The starting design was a 91-residue minibinder set against a bacterial DUF2262 domain-containing protein.

Target sequence: MKEKILIGKNEFTLGTDGDYVGVMDIWGKDTKVFLDIKEDQDGVIDTVVEKIRWLNDNRDKVIDVFMEDNYQYVDVINDMIEKGTFRAYAPISENDFREALVIDNVCIFIRGRNSEFTLDLYAQPDYLLGHLGNMEIDSRYEVEFGGLNG

Starting binder sequence: PFRSHGNYEGKMLLSIKHRPDGDYALFIARAYDYDTGEETRADIYIPLRGADGFTADDLIRIVAERLDITITEQRRRVIEVMYAHYQGMRR

A model of the two together, with the target as the first chain:
């Protein structure tokens, strides 16, 4: 396996777990990206470029799917604010919650045309209480909420 | 493929997954710490079907007991939200 892969200006380095690790600009922020490459796969660069471009173009779709399963956090956080167990100046709106969502990392599973990817969302401010929302995006770009992890 | 590279060092991965047969399980695993190379994983499956009177506190107690750990207040709150969401979906 090559120790390094260059994708555009971004260098990916083979880590100790067998994944390549690099940084790419996603949703306006330097974001850690992991590549899990099945042995002898062609078209790695094209796959990464295509999936990251899609992700940059489709933030609203990803966030909409996340909110379908997680809208309840708005009320839970607002209850905590009222009780003084979450520090904030005022109650939050659904839009405040949506805007707080940030990508912690992206993982791309390189499998030729069956390639898929996942991302972990966190909130800043910490509306997910230190937990990650895992989003799964298949080879047809269908988005699913994978669960809350933390 | 489900995989997380979360940047929360030493974090416990907790989830409630929908199962095709209508049962749910609490899945517990710890993410890799890519800086230190340490990984600890514990897979605990708790069927939540038919749990009238079963509370988030019951779930927290079972998890703490099986892993022999203390659950932090932040993790307690998330388990409470996860369980409440699960209960809302059963309706």

All structures and effects described here came from computational predictions of the interface, not from measurements.

The binder met the target in three places. Its N-terminal loop lay across the target's strands, with binder R3 among acidic side chains. Its first strand paired with the target's C-terminal end. Its second helix rested against a helical patch, placing binder V81 on target Y73 and V76, and binder H85 on target D69 and Q72. Each design below carried replacements in the binder and was compared with its parent, the best design up to that point.

## Design 1: F2Y and R75L

Loop residue F2 rested on target N134, while R75 in the second helix grazed target H131 and G150. The replacements likely disfavored complex formation, and the start remained the parent. No reliable pose emerged, so the effects of adding a hydroxyl and removing a charge could not be traced.

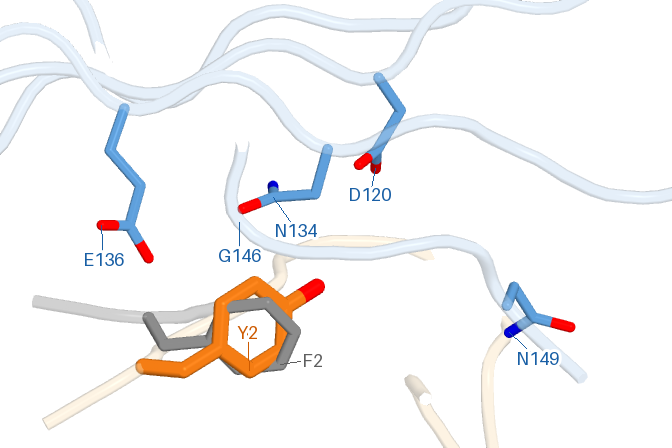
F2Y near target D120, N134, E136, G146 and N149, with the old side chain gray, the new one orange and target residues blue. Only one of the repeated predictions is pictured each time, with dashes for its possible hydrogen bonds; the description keeps to bonds found in a majority of the models.

## Design 2: L13F and S15G

In the first strand, L13 lay against target N149, and S15 had no lasting partner. The model expected binding to fall, and the pair was dropped. The binder could not be placed with confidence. A bulky ring may have fitted poorly, or flexible glycine may have destabilized the strand.

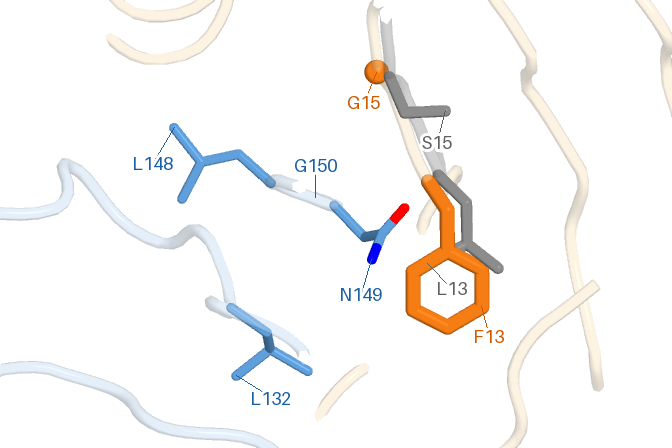
L13F and S15G laid onto the parent's pose, near target L132, L148, N149 and G150.

## Design 3: R3I and K17E

R3 formed salt bridges with target D17, D19 and D36, leaned on F109 and hydrogen-bonded through its backbone to T118. Binder K17, in the first strand, brushed target G146. The predicted hold loosened, so the parent stayed. No dependable pose was found, but losing positive charge plausibly suited this acidic surface poorly.

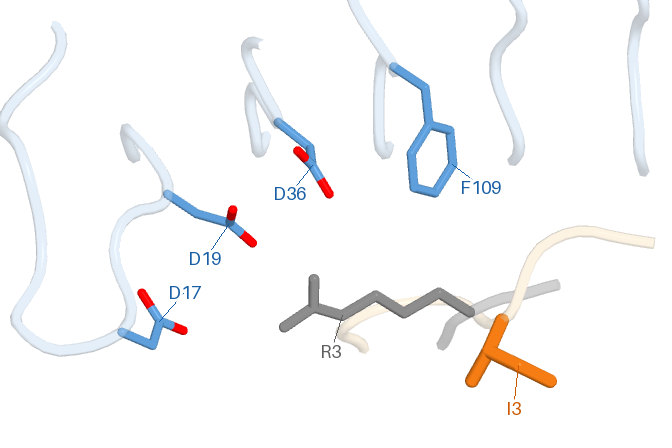
R3I with target D17, D19, D36 and F109.

## Design 4: H5R and R75M

Loop residue H5 hydrogen-bonded to target D19 and sat against F34 and C107; binder R75 was at the interface's edge. These replacements likely worked against complex formation and were discarded. The pose was too uncertain to explain why.

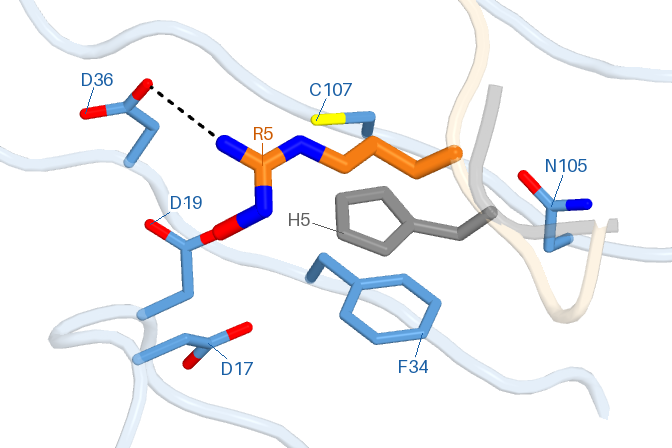
H5R with target D17, D19, F34, D36, N105 and C107.

## Design 5: R75S and A84Q

Both helix residues made only glancing contacts, R75 with target H131 and G150, and A84 with target Q72. Binding was expected to hold about level, and the parent was retained. S75 hydrogen-bonded to target H131 and binder Y8 reached target G150, while Q84 found no steady partner. Neither original side chain appeared essential.

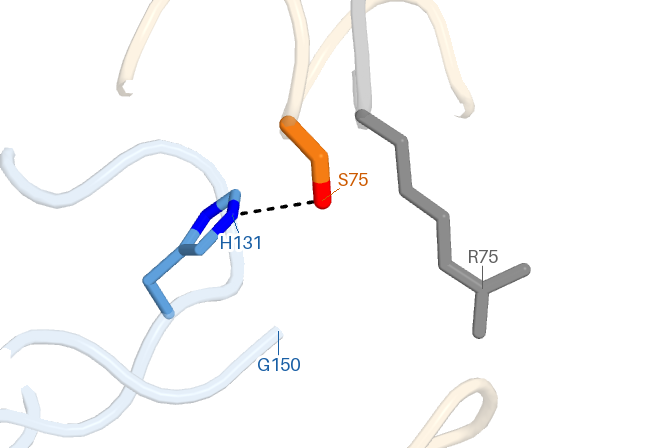
R75S with target H131 and G150.

## Design 6: M12N and V78Q

In the first strand, M12 shared a backbone hydrogen bond with target G150, and helix residue V78 pressed on target H131. The modelled grip weakened, and neither replacement was kept. With no trustworthy pose, one could only suspect that polar amides were poor substitutes for nonpolar packing.

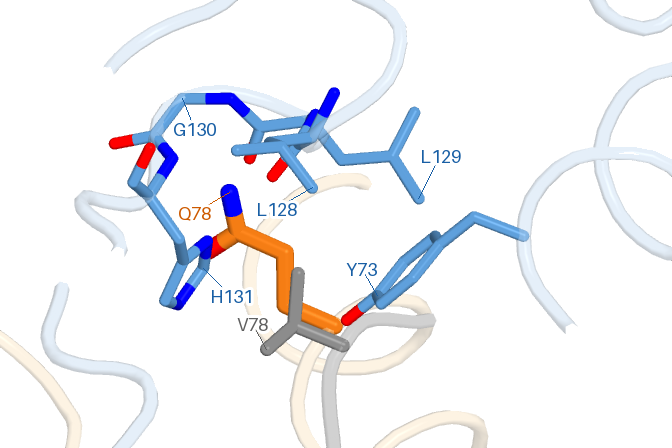
V78Q laid onto the parent's pose, near target Y73, L128, L129 and H131.

## Design 7: K11D and L13S

Loop residue K11 hydrogen-bonded to the backbone of target G130 and touched G150, while binder L13 met target N149. The pair likely disfavored complex formation, leaving the parent in place. The pose was unresolved, though shorter side chains may have failed to reach those partners.

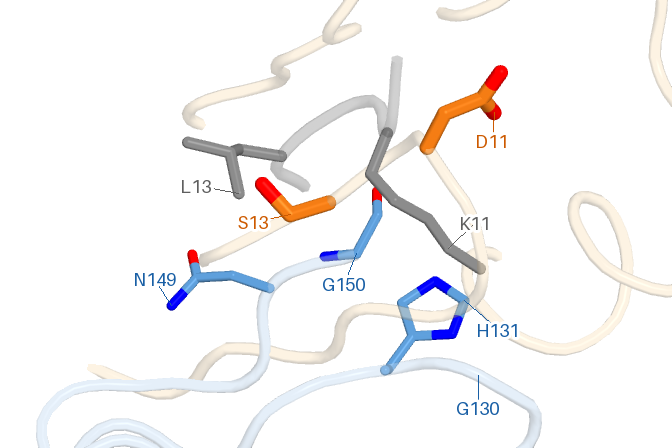
K11D and L13S laid onto the parent's pose, near target G130, H131, N149 and G150.

## Design 8: V81F and M82V

In the second helix, V81 sat on target Y73 and V76, and M82 had no consistent contact. The model expected binding to rise sharply, and this design became the parent.

F81 kept the valine's partners and also reached target L128, L129, H131 and L148, whereas V82 only skimmed target Y73 and L148. The binder shifted, bringing L13 onto target N134 and G146 and S15 onto target F145, and taking H85 off target D69. The aromatic ring probably filled a largely hydrophobic hollow too big for valine, although its effect was not separated from that of M82V.

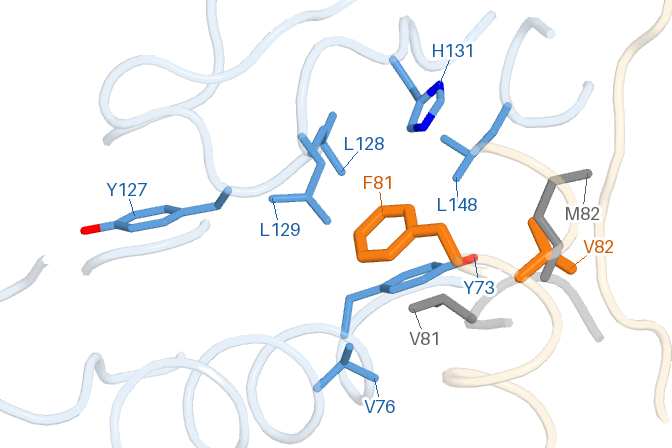
V81F and M82V with target Y73, V76, Y127, L128, L129, H131 and L148.

## Design 9: Y32A and F81L

Y32, in the second strand, had no stable target contact, while F81 occupied the hollow beside target Y73. The predicted hold loosened greatly, and the design was set aside. No reliable pose remained. Leucine may have underfilled the hollow, but removing the tyrosine ring could also have disturbed the binder's fold.

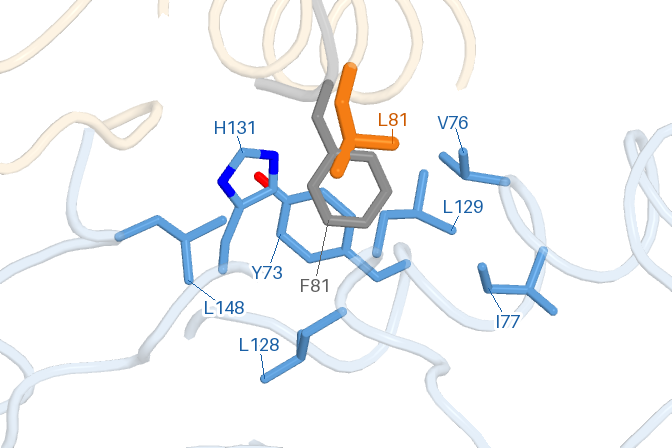
F81L laid onto the parent's pose, near target Y73, V76, L128, L129, H131 and L148.

## Design 10: L14V and Y34N

First-strand L14 paired its backbone with target L148, and loop residue Y34 lightly touched target D17. The replacements likely hindered complex formation and were not carried forward.

V14 preserved the pairing, but N34 had no steady partner. Some packing was gained, including binder Y8 on target N134, while target G150 lost its backbone bond to binder M12 and its contact with binder V78. Those losses at the target's terminus may have outweighed the gains.

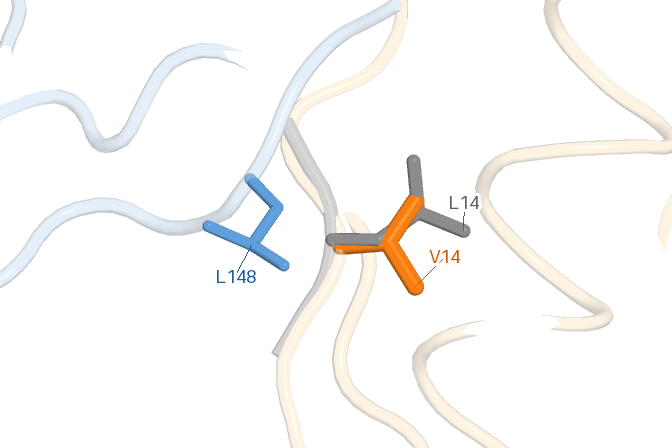
L14V with target L148.

## Design 11: R3D and V82I

In this parent, R3 lay on target F109 and bonded through its backbone to T118, but sat near the target's positively charged R111. Binder V82 skimmed target Y73 and L148. Binding was expected to fall, so the parent stood.

In a shifted pose, I82 settled against target L148 and D3 made no lasting contact. Either the loss of a loop contact or the extra bulk in the helix could have been responsible.

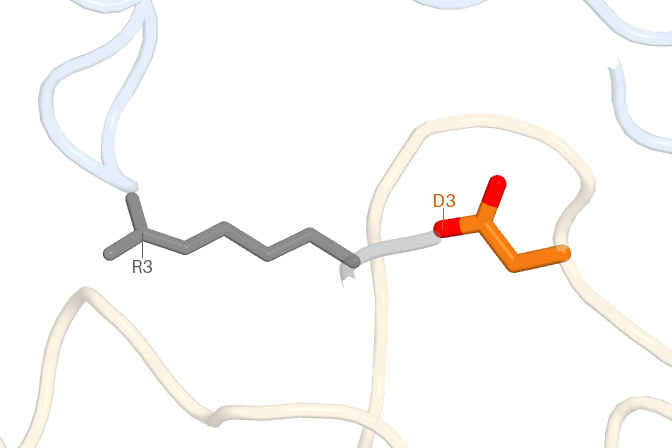
R3D with the parent laid onto the new pose and no target residue close enough to draw.

## Design 12: R3K and Q74A

R3 contacted target F109 and T118, and Q74 in the second helix just reached target H131. The computed hold became much looser, and both replacements were dropped. No pose was reliable enough to explain this, but conserving the charge at position 3 evidently did not protect the design.

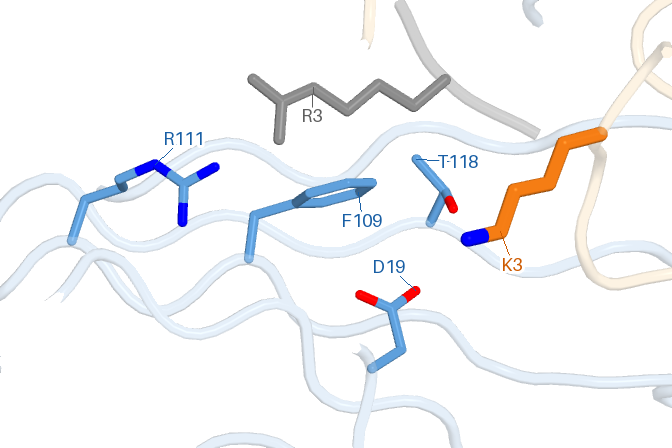
R3K laid onto the parent's pose, near target D19, F109, R111 and T118.

## Design 13: R3I and Q74L

The same binder residues, R3 on target F109 and Q74 beside target H131, received hydrophobic side chains. This likely disfavored complex formation strongly, and the parent was kept. Again the binder's placement was uncertain. Q74 may have mattered more than its faint contact suggested, but it was never replaced without R3.

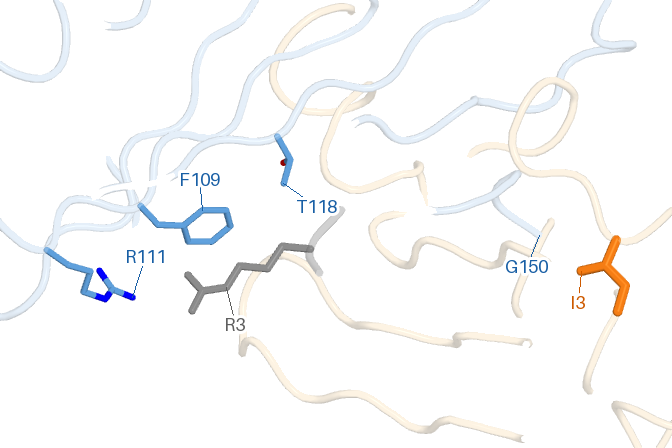
R3I laid onto the parent's pose, near target F109, R111, T118 and G150.

## Design 14: F2H and R3D

F2 now rested on target E136, with R3 still at target F109 and T118. The model expected binding to stay about the same, and the parent did not change.

H2 hydrogen-bonded to target D19 and lay against D19 and F34, while D3 grazed target N105. Arginine at position 3 was therefore dispensable in this setting, perhaps because histidine gave the loop another anchor.

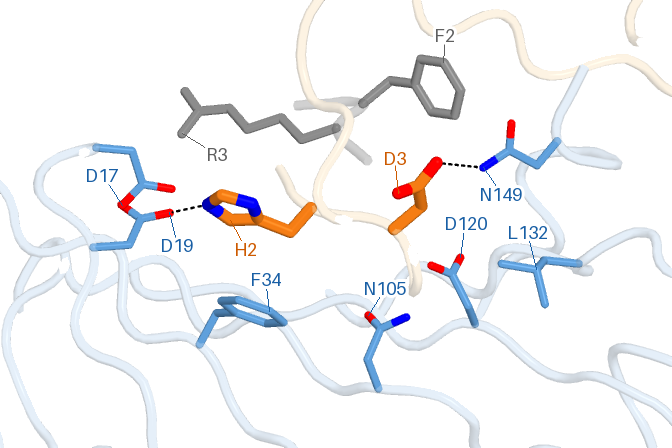
F2H and R3D with the parent laid onto the new pose, near target D17, D19, F34, N105 and D120.

## Design 15: S4Y and R41K

Loop residue S4 hydrogen-bonded to target D120, and R41 in the third strand formed a salt bridge with target E136. The predicted hold was essentially unchanged, and the pair was not adopted. Y4 leaned on target N134, and K41 had no steady contact. New packing may have offset the lost polar bonds, or those bonds may have contributed little.

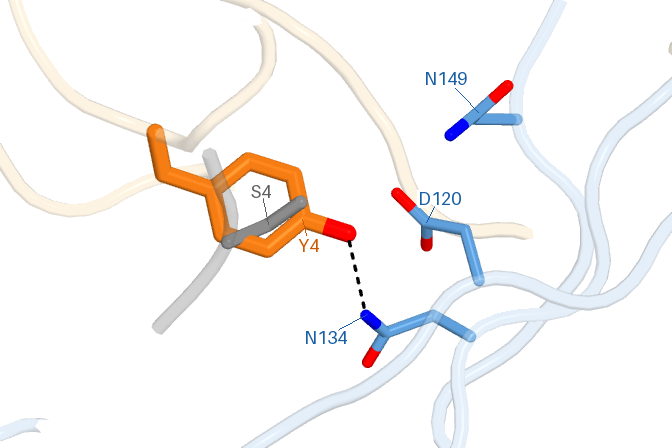
S4Y with the parent laid onto the new pose, near target D120, N134 and N149.

## Design 16: R41E and G88V

R41 bridged to target E136, while G88, late in the second helix, scarcely met target Q72. The replacements likely favored complex formation by a wide margin, making this design the parent.

V88 nestled against target Q72, D75 and V76, and E41 had no stable partner. As the pose moved, binder D35 met target K38 and binder S15 left target F145. Valine plausibly supplied packing surface that glycine lacked and made the helix less flexible. The charge reversal might also have encouraged the new pose, so neither replacement earned sole credit.

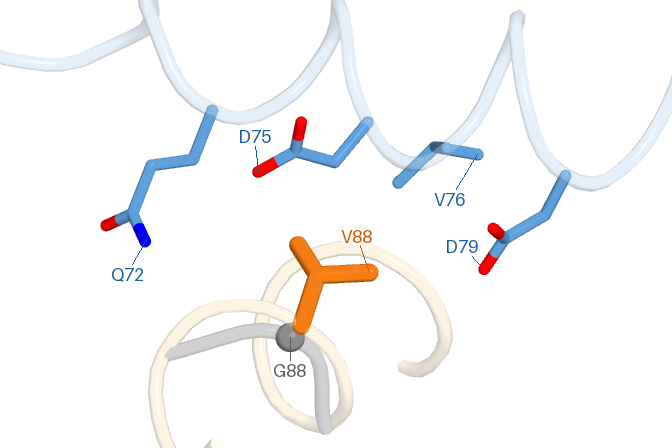
G88V with target Q72, D75, V76 and D79.

## Design 17: H18V

H18, in the first strand, made no sustained contact with the target. The model expected binding to rise, and H18V was carried into the parent.

V18 only brushed target D69, which hardly explained the gain. However, the pose shifted: binder P1 met target F109, R3 bridged to target D36, and S4 bonded to target D120, while L13 left target N134, G146 and G147. Valine is well suited to strands and may have acted indirectly, by adjusting how the binder sat.

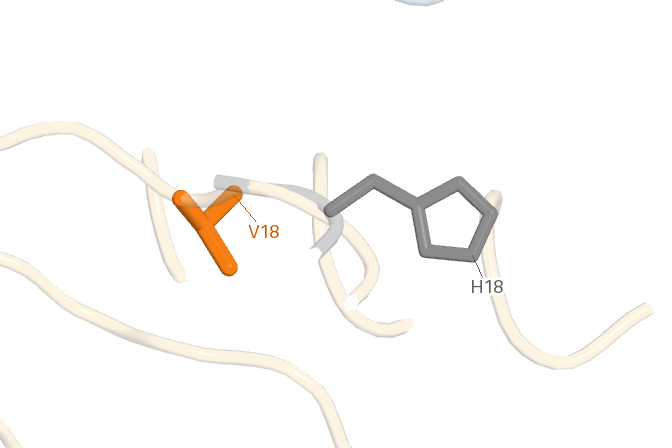
H18V with the parent laid onto the new pose and no target residue close enough to draw.

## Design 18: H5F and H85V

H5 hydrogen-bonded to target D19 and touched F34 and C107. In the binder's helix, H85 both bonded to and rested on target Y73. The modelled hold was about the same, and the parent stayed.

F5 lay against target F34 and N105, and V85 against target Q72 and Y73. Binder R3 traded its bridge to target D36 for packing on target F34 and C107, and binder S4 lost its bond to target D120. Added packing seemed roughly to balance the lost polar interactions.

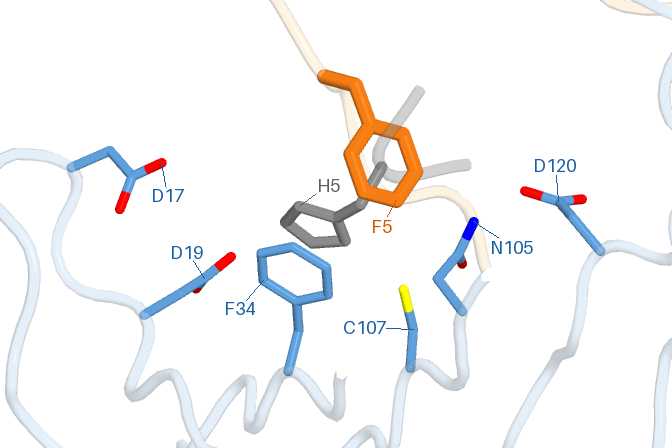
H5F with target D17, D19, F34, N105, C107 and D120.

## The resulting binder

Design 17 was the best overall, with predicted binding far better than that of the start. It carried H18V, R41E, V81F, M82V and G88V.

Final binder sequence: PFRSHGNYEGKMLLSIKVRPDGDYALFIARAYDYDTGEETEADIYIPLRGADGFTADDLIRIVAERLDITITEQRRRVIEFVYAHYQVMRR

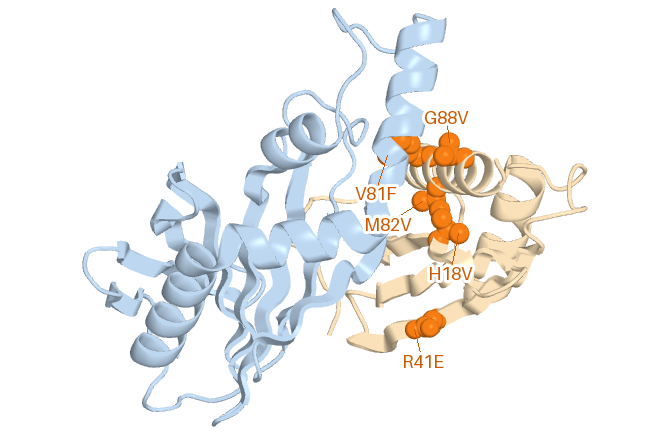
The whole final complex, with the target pale blue, the binder pale orange and side chains that differ from the start as orange spheres.

Above all, the predictions favored fuller hydrophobic packing along the binder's second helix. This meant an aromatic ring at position 81, among target Y73, V76, L128, L129 and L148, and a compact nonpolar side chain at 88, against target Q72, D75 and V76. Each arrived with a second replacement, so its importance was inferred from contacts. Binder V78 extended this face toward target H131 and the C-terminal strand.

The favored pose also relied on the binder's first strand, where L14 and I16 paired their backbones with target G150 and L148, and valine was preferred to histidine at 18. Around this core, binder R3, R19, R30 and R91 formed salt bridges with target D36, D69, E136 and D79, respectively. Polar contacts at binder positions 4, 5 and 85 could be exchanged for packing with little predicted change, and the salt bridge from position 41 was expendable.

The predictions went against designs that shrank binder F81, put polar residues at 12, 13 or 78, or introduced glycine into the first strand. They also went against every design replacing R3 except the one in which a neighboring histidine gained contacts. Because these replacements all came in pairs, they marked combinations to avoid more firmly than they ruled out any single side chain.